Antibody Fv variants against a Spirochaetota 2Fe-2S ferredoxin-type domain-containing protein

Target sequence: MIRVEGREQPVASSPAVSILVLLQRAAVPIHTICGGRAQCGRCLILVLEGSERMNRPGPAELLRLKALAAGPGYRLACQSYTRGDLRIRIVNPSAA

Starting Fv, numbered sequentially along each chain: VH: QVQLQQSGGGLVQPGGSMKIFCAASGFTMKDYLMDWVRQSPEKGLEWVAEIYLLYYSTETYYAESVKGRFTITRDDSKSRMSLQMNSLRAEDTGIYYCSGMFLGRQYWGQGTTVTVSS VL: DIQLTQTPLSLPVSLGDQASISCRSSQSLEDDFGDNFLHWYLQKPGQSPKLLIYKYNERESGVPDRFSGSGSGTDFTLKISSVEAEDLGVYFCSQSLDLTTFGGGTKLEIK

This is the structural model for those sequences.
Amino acid sequence: MIRVEGREQPVASSPAVSILVLLQRAAVPIHTICGGRAQCGRCLILVLEGSERMNRPGPAELLRLKALAAGPGYRLACQSYTRGDLRIRIVNPSAA
Amino acid sequence: QVQLQQSGGGLVQPGGSMKIFCAASGFTMKDYLMDWVRQSPEKGLEWVAEIYLLYYSTETYYAESVKGRFTITRDDSKSRMSLQMNSLRAEDTGIYYCSGMFLGRQYWGQGTTVTVSS
Amino acid sequence: DIQLTQTPLSLPVSLGDQASISCRSSQSLEDDFGDNFLHWYLQKPGQSPKLLIYKYNERESGVPDRFSGSGSGTDFTLKISSVEAEDLGVYFCSQSLDLTTFGGGTKLEIK
Repeated sequence: MIRVEGREQPVASSPAVSILVLLQRAAVPIHTICGGRAQCGRCLILVLEGSERMNRPGPAELLRLKALAAGPGYRLACQSYTRGDLRIRIVNPSAA
Repeated sequence: QVQLQQSGGGLVQPGGSMKIFCAASGFTMKDYLMDWVRQSPEKGLEWVAEIYLLYYSTETYYAESVKGRFTITRDDSKSRMSLQMNSLRAEDTGIYYCSGMFLGRQYWGQGTTVTVSS
Repeated sequence: DIQLTQTPLSLPVSLGDQASISCRSSQSLEDDFGDNFLHWYLQKPGQSPKLLIYKYNERESGVPDRFSGSGSGTDFTLKISSVEAEDLGVYFCSQSLDLTTFGGGTKLEIK
């Protein structure tokens, strides 16, 4: 289960798709224009708990996170996968 | 209140060494990409070095003009960053600023003057 | 390294005038998704630089709305719709798409 800060209903987790896809399937507002290619930086999340259950960021994600001057614990939801429970904060929620 | 307070600096002979410091207060420094930018009349603003935490790995980068001579370090538990400058040259003379950036928010120190002269 | 060229080097104005400063990059600062990693700074006399505009058009907190940024790719403009005395100083553009570089500066001064 993925707990999203500011929402009561957790999102079902699955290792088969990105966290961005899981959030979109659950109708959780999240900003993106990159379609999962790690090029836009708009799908930014902060992983509050459970980062040890996630994939490691690849070179494209790391480059984008640096360009945004993002701190530790930040990930691009479109490049992120989890094997288990997470607690996250959405940095750029889409407009209502 | 947010501050980056700088210390160190002064006059040093060519070939000499100096360490300058930057202390953060009012924010969590570990979240910030920290860097040094120097300013001289001849070259204007020139980025020198940066240090940041990316996915729990410490990353450092240096301008080609200082690589191998300068070392940037940070101690986030003490909210402090430093720049060790070795083999100093006249062209390293300038005002050195520390700065920190996090998701479009940026703070600057007040600047410290480093003069490399015989 | 990505080179940034600012024009003009000096911009004398009267208070209340519109001011326009140009920054040209040696290569595109636009990523594949339309973000431009070009920033604007003001350095007032005796002070450190201060971020005004992040990613070409995003005003930093506390920056008056008379400041606006525009452009894309290699050509960017900072505009001040009505210059006030507190706006005097040197304006720099900077890029962070690659290792940070700065433009040469534009001095905004009163005629």

All structures and binding effects described here were computed, and none has been tested by experiment.

1. Heavy-chain Y52R/light-chain D35G was predicted to weaken binding greatly. In the starting design, heavy-chain Tyr52 in CDR-H2 lay against target Lys66, and light-chain Asp35 in CDR-L1 formed a salt bridge with target Arg42. The variant could not be placed reliably on the target. Putting a positive charge near the lysine and removing the arginine's acidic partner could both have hurt. The starting design remained the incumbent, the best so far.

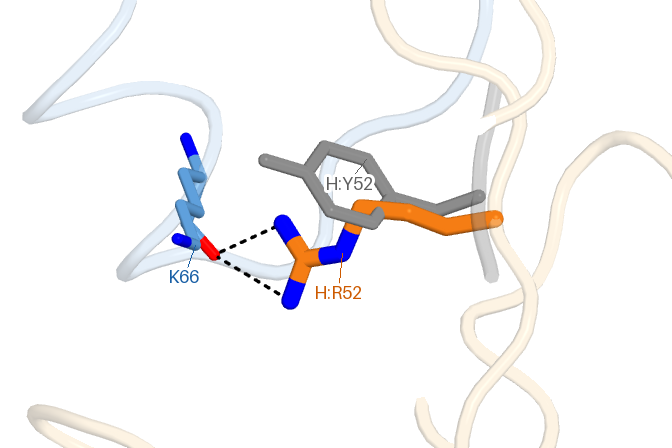
Heavy-chain Y52R beside target Lys66, with the old side chain gray, the new one orange and the target blue. Dashes in these pictures mark polar contacts in a single prediction; the text counts only contacts that most of the models share.

2. Heavy-chain F102W/light-chain F33I was predicted to weaken binding. Heavy-chain Phe102 in CDR-H3 had rested on target Tyr74, while light-chain Phe33 in CDR-L1 covered target Ile33, Cys34, Gln39 and Cys40. No dependable binding geometry emerged for the variant. Tryptophan may have been too bulky, or isoleucine a poor substitute for a flat ring.

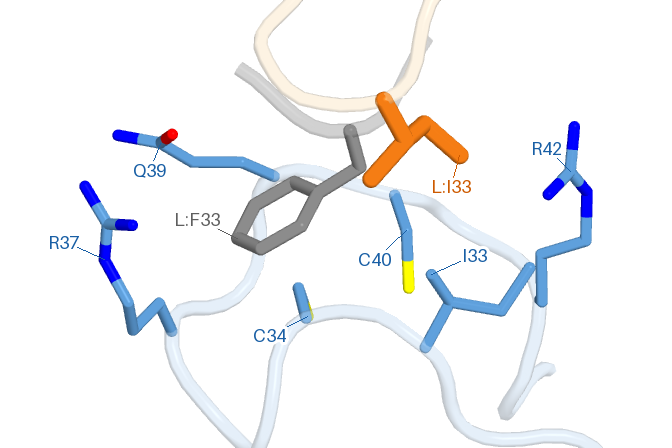
Light-chain F33I near target Ile33, Cys34, Gln39 and Cys40.

3. Heavy-chain Y56K/light-chain Y54W was predicted to strengthen binding and became the incumbent. Light-chain Tyr54, a framework residue, had only grazed Ala67 and Leu68 on a target helix, whereas Trp54 packed against Leu68. In CDR-H2, heavy-chain Tyr56 had touched target Pro72, but Lys56 found no lasting partner. The Fv shifted, and heavy-chain Tyr55 lost contact with target Arg75. Better coverage of the hydrophobic leucine by the larger ring was a plausible source of the gain, though neither replacement was tried alone.

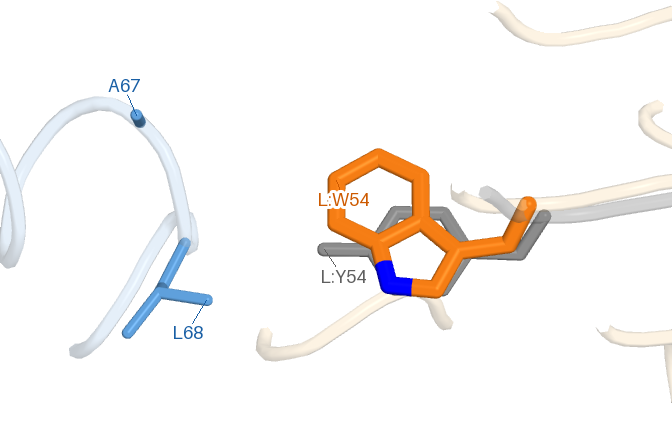
Light-chain Y54W beside target Ala67 and Leu68.

4. A large loss of binding was predicted for heavy-chain F102V/light-chain F33R. In the incumbent, heavy-chain Phe102 contacted target Gly71 and Tyr74, and light-chain Phe33 contacted target Gln39, Gly41 and Arg64. The variant's position on the target was uncertain. Valine offered less reach, and the new arginine may have been repelled by Arg64.

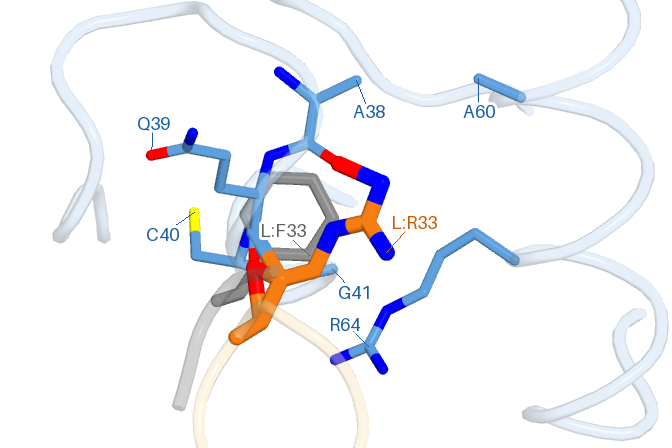
Light-chain F33R near target Gln39, Gly41 and Arg64.

5. Heavy-chain L103R/light-chain D98G was predicted to weaken binding sharply. Heavy-chain Leu103 in CDR-H3 had nestled against target Leu44 and Ala70 and made backbone-to-backbone hydrogen bonds with target Leu68 and Ala69. Arg103 kept only the bond to Ala69, and the Fv moved. Light-chain position 98 in CDR-L3 was marginally in contact with target Lys66 both before and after. A charged side chain probably suited the nonpolar patch around Leu44 poorly, although losing an acid near Lys66 may also have mattered.

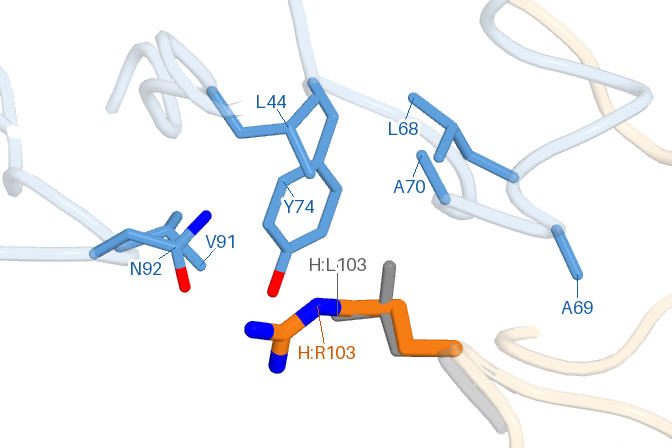
Heavy-chain L103R among target Leu44, Leu68, Ala69 and Ala70.

6. Weaker binding was predicted for heavy-chain L54T/L103R. Heavy-chain Leu54 in CDR-H2 had spanned target Leu62 and Leu65, but the smaller, more polar threonine reached only Leu62. Arg103 lay against target Ala70 and Tyr74 and kept the backbone bond to Ala69, while again losing Leu44 and the bond to Leu68. The Fv shifted, and heavy-chain Tyr61 met target Lys66. Both replacements gave up contact with a target leucine, which may explain the decline.

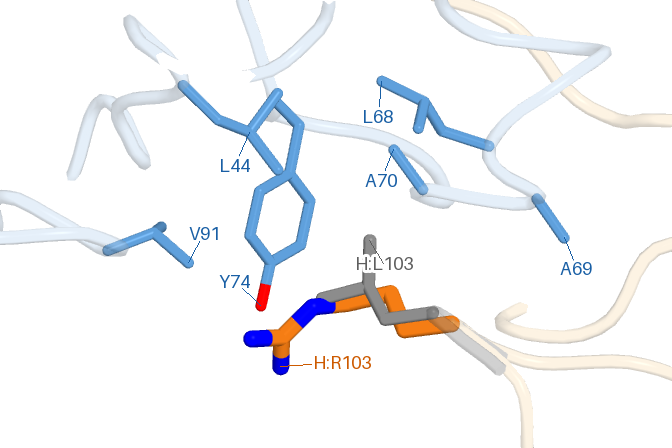
Heavy-chain L103R near target Leu44, Ala69, Ala70 and Tyr74.

7. Heavy-chain E50K/L103F was predicted to leave binding about the same, so the incumbent stayed. Heavy-chain Glu50 in CDR-H2 had formed a salt bridge with target Lys66, and Lys50 made no stable contact. However, heavy-chain Glu59 took over the salt bridge, heavy-chain Tyr61 hydrogen-bonded to Lys66, and light-chain Asp32 touched target Ala60. Phe103 retained the leucine's packing and backbone bonds and extended to the target's Leu68 and Tyr74 side of the patch. These gains may have offset the charge reversal.

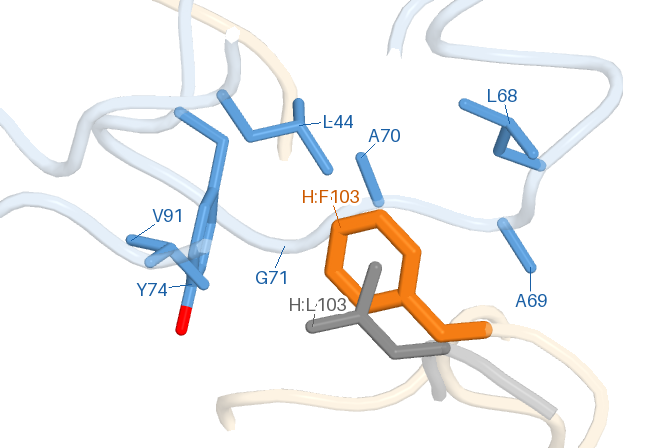
Heavy-chain L103F among target Leu44, Leu68, Ala70 and Tyr74.

8. Binding was predicted to weaken with heavy-chain G104K/light-chain F33H. Heavy-chain Gly104 in CDR-H3 had brushed target Leu68, and lysine there had no consistent partner. Light-chain His33 stayed against target Gln39 and Arg64, exchanged Gly41 for Cys40, and hydrogen-bonded to the Gln39 backbone. Heavy-chain Tyr61 also reached target Lys66. The contacts did not clearly explain the loss, though the smaller polar ring or reduced loop flexibility could have contributed.

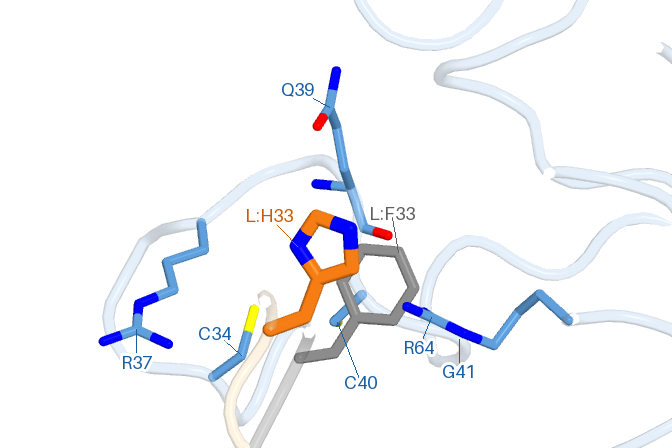
Light-chain F33H beside target Gln39, Cys40 and Arg64.

9. Light-chain D31W/D32W, both in CDR-L1, was predicted to weaken binding. Light-chain Asp31 had lain against target Arg64 and formed a salt bridge with it. Trp31 touched target Leu63 and Arg64 but could not pair with the charge, and position 32 had no persistent contact in either form. Light-chain Phe33 also lost Arg64, and light-chain Phe37 lost target Leu68. The added bulk apparently cost both a charge pair and neighboring packing.

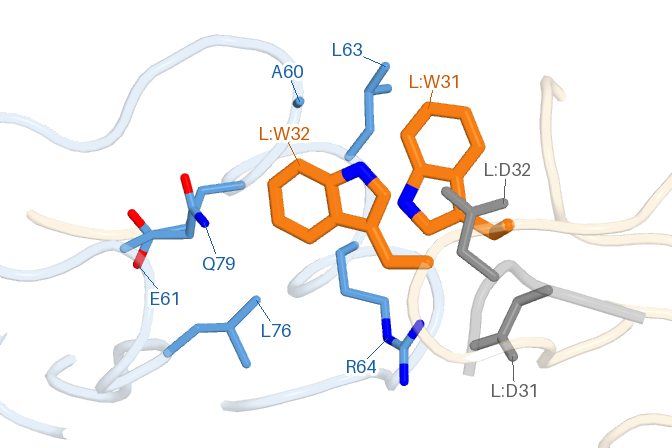
Light-chain D31W/D32W near target Ala60, Leu63 and Arg64.

10. For heavy-chain K30P/Y55F, the prediction was weaker binding. Heavy-chain position 30 in CDR-H1 remained at the fringe of target Pro72, and Phe55 in CDR-H2 rested on target Pro57 as the tyrosine had. Elsewhere, the salt bridge between light-chain Asp35 and target Arg42 disappeared. That loss may have mattered, but the local contacts did not show how either replacement caused it.

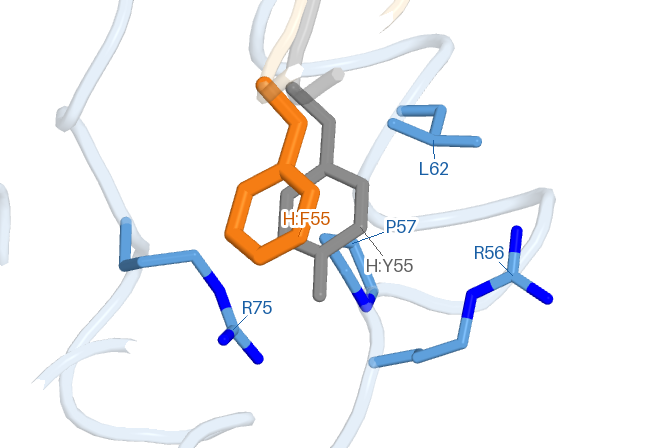
Heavy-chain Y55F beside target Pro57 and Arg75.

11. Heavy-chain Y55F/L103I was predicted to weaken binding. Phe55 kept target Pro57 and added Arg75, and heavy-chain Tyr61 gained target Lys66. Ile103 preserved the backbone bonds to target Leu68 and Ala69 but lost the leucine's packing with Leu44 and Ala70. Branching close to the backbone may have fitted this patch badly. Because Y55F also appeared in variant 10, the missing hydroxyl remained another possible cause.

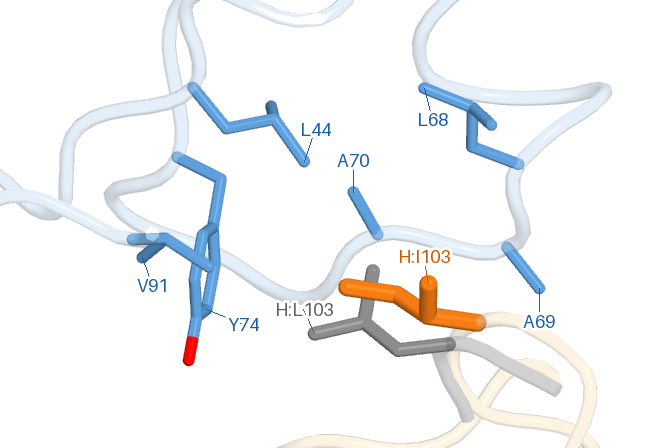
Heavy-chain L103I near target Leu44, Leu68, Ala69 and Ala70.

12. Light-chain D35Q/F37I was predicted to weaken binding severely. In CDR-L1, Asp35 had paired with target Arg42, and Phe37 had covered target Ala67 and Leu68. Modeling gave no trustworthy arrangement for the variant. Glutamine lacked the charge and isoleucine the broad aromatic face, so either could have been responsible.

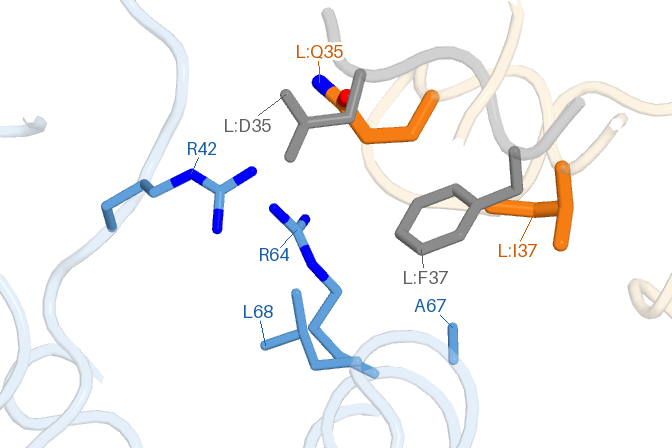
Light-chain D35Q/F37I near target Arg42, Arg64, Ala67 and Leu68.

13. Heavy-chain Y52Q/L103M lowered predicted binding. Met103 reproduced the leucine's packing with target Leu44 and Ala70 and its backbone bonds. Gln52 gave up the tyrosine's contact with target Lys66 and hydrogen-bonded to the Ala70 backbone instead, while heavy-chain Tyr61 moved against Lys66. Loss of the ring along the lysine was the more visible suspect, although methionine's greater flexibility could also have carried a cost.

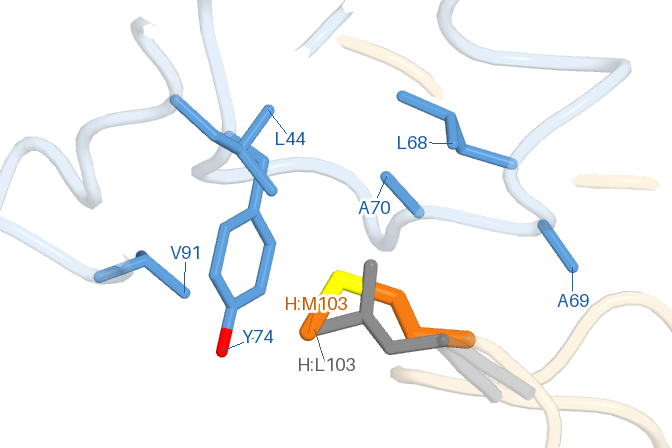
Heavy-chain L103M among target Leu44, Leu68, Ala69 and Ala70.

14. Heavy-chain L54I/Y55W was predicted to strengthen binding and replaced the incumbent. Ile54 maintained contact with target Leu62 and Leu65. Where Tyr55 had rested only on target Pro57, Trp55 spread across Ser51, Met54, Pro57 and Arg75. Heavy-chain Leu33 in CDR-H1 also gained target Lys66. The broad indole ring probably filled this surface better while isoleucine preserved the adjacent hydrophobic contact, but their contributions were not separated.

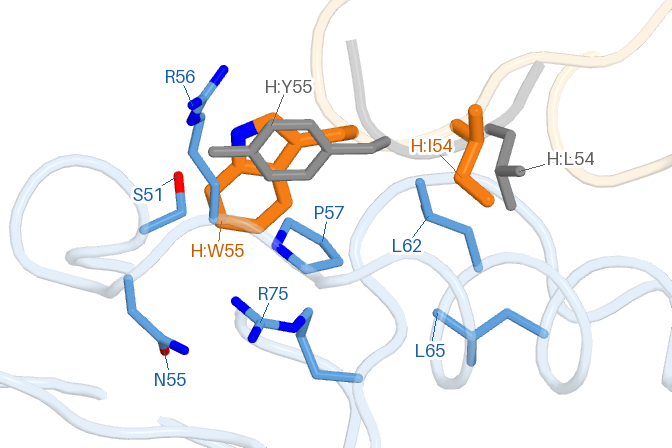
Heavy-chain L54I/Y55W beside target Ser51, Pro57, Leu62, Leu65 and Arg75.

15. Much weaker binding was predicted for heavy-chain F102M/L103S. In the incumbent, Phe102 touched target Tyr74, and Leu103 sat against target Leu44, Leu68 and Ala70 while making its backbone bonds. The variant had no well-defined placement. Serine was probably too small and polar for the leucine's patch, though the methionine could not be excluded as a cause.

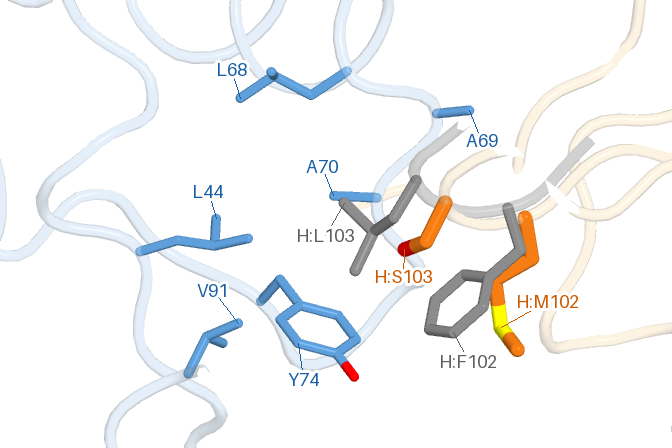
Heavy-chain F102M/L103S near target Leu44, Leu68, Ala70 and Tyr74.

16. Heavy-chain K30R/F102Q was predicted to strengthen binding and became the incumbent. Arg30, like the lysine, only skimmed target Pro72. Gln102 traded the phenylalanine's packing against target Tyr74 for a hydrogen bond to the Ala70 backbone. Heavy-chain Leu33 gained target Ala69, and light-chain Lys55 gained target Leu68. An amide able to bond with the exposed loop backbone may have suited position 102 better than the hydrophobic residues tried there, although F102Q was not tested alone.

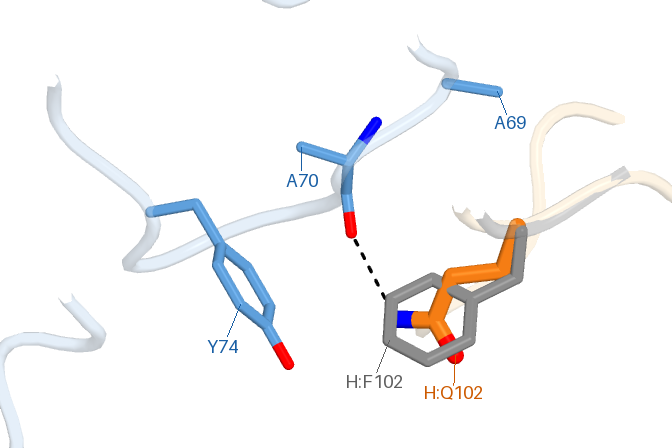
Heavy-chain F102Q beside target Ala69, Ala70 and Tyr74.

Variant 16 was the best design overall, carrying heavy-chain K30R/L54I/Y55W/Y56K/F102Q and light-chain Y54W. It was predicted to bind far more strongly than the starting design, with moderate confidence in the modeled interface.

Final sequence: VH: QVQLQQSGGGLVQPGGSMKIFCAASGFTMRDYLMDWVRQSPEKGLEWVAEIYLIWKSTETYYAESVKGRFTITRDDSKSRMSLQMNSLRAEDTGIYYCSGMQLGRQYWGQGTTVTVSS VL: DIQLTQTPLSLPVSLGDQASISCRSSQSLEDDFGDNFLHWYLQKPGQSPKLLIWKYNERESGVPDRFSGSGSGTDFTLKISSVEAEDLGVYFCSQSLDLTTFGGGTKLEIK

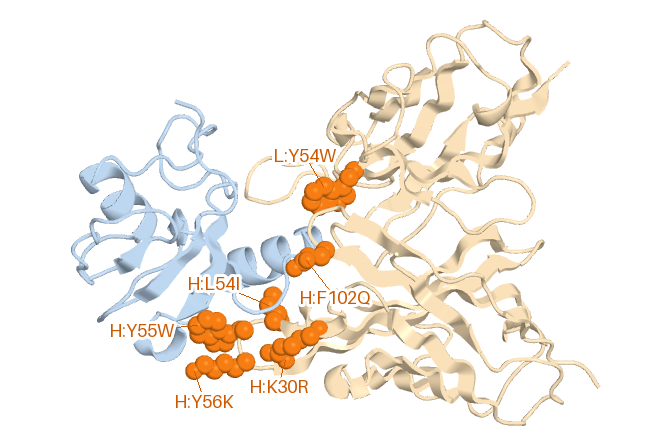
The final complex, with the target pale blue, the Fv pale orange and side chains that differ from the start as orange spheres.

The predictions favored hydrophobic coverage of the target's Leu62–Leu68 helix and its surroundings. Heavy-chain Leu103 met target Leu44, Leu68, Ala70 and Tyr74 and bonded to the Leu68 and Ala69 backbone. Phenylalanine appeared tolerable there, whereas variants with arginine, serine, isoleucine or methionine fared worse. Heavy-chain Ile54 covered target Leu62 and Leu65. Large aromatic side chains were favored at heavy-chain 55, against target Pro57 and Arg75, and at light-chain 54, against Leu68. The best design also kept the rings of heavy-chain Tyr52 along target Lys66, light-chain Phe33 between the Gln39–Gly41 loop and Arg64, and light-chain Phe37 over Ala67 and Leu68.

Among polar contacts, the predictions favored acids facing the target's basic residues: light-chain Asp31 and Asp35 for Arg64 and Arg42, and heavy-chain Glu50, or a nearby substitute, for Lys66. Glutamine at heavy-chain 102 supplied a hydrogen bond to the target Ala70 backbone. The models argued against removing the light-chain acids, replacing the retained rings, or putting arginine at heavy-chain 52, heavy-chain 103 or light-chain 33. Because every variant combined two replacements, these preferences for individual positions remained inferences.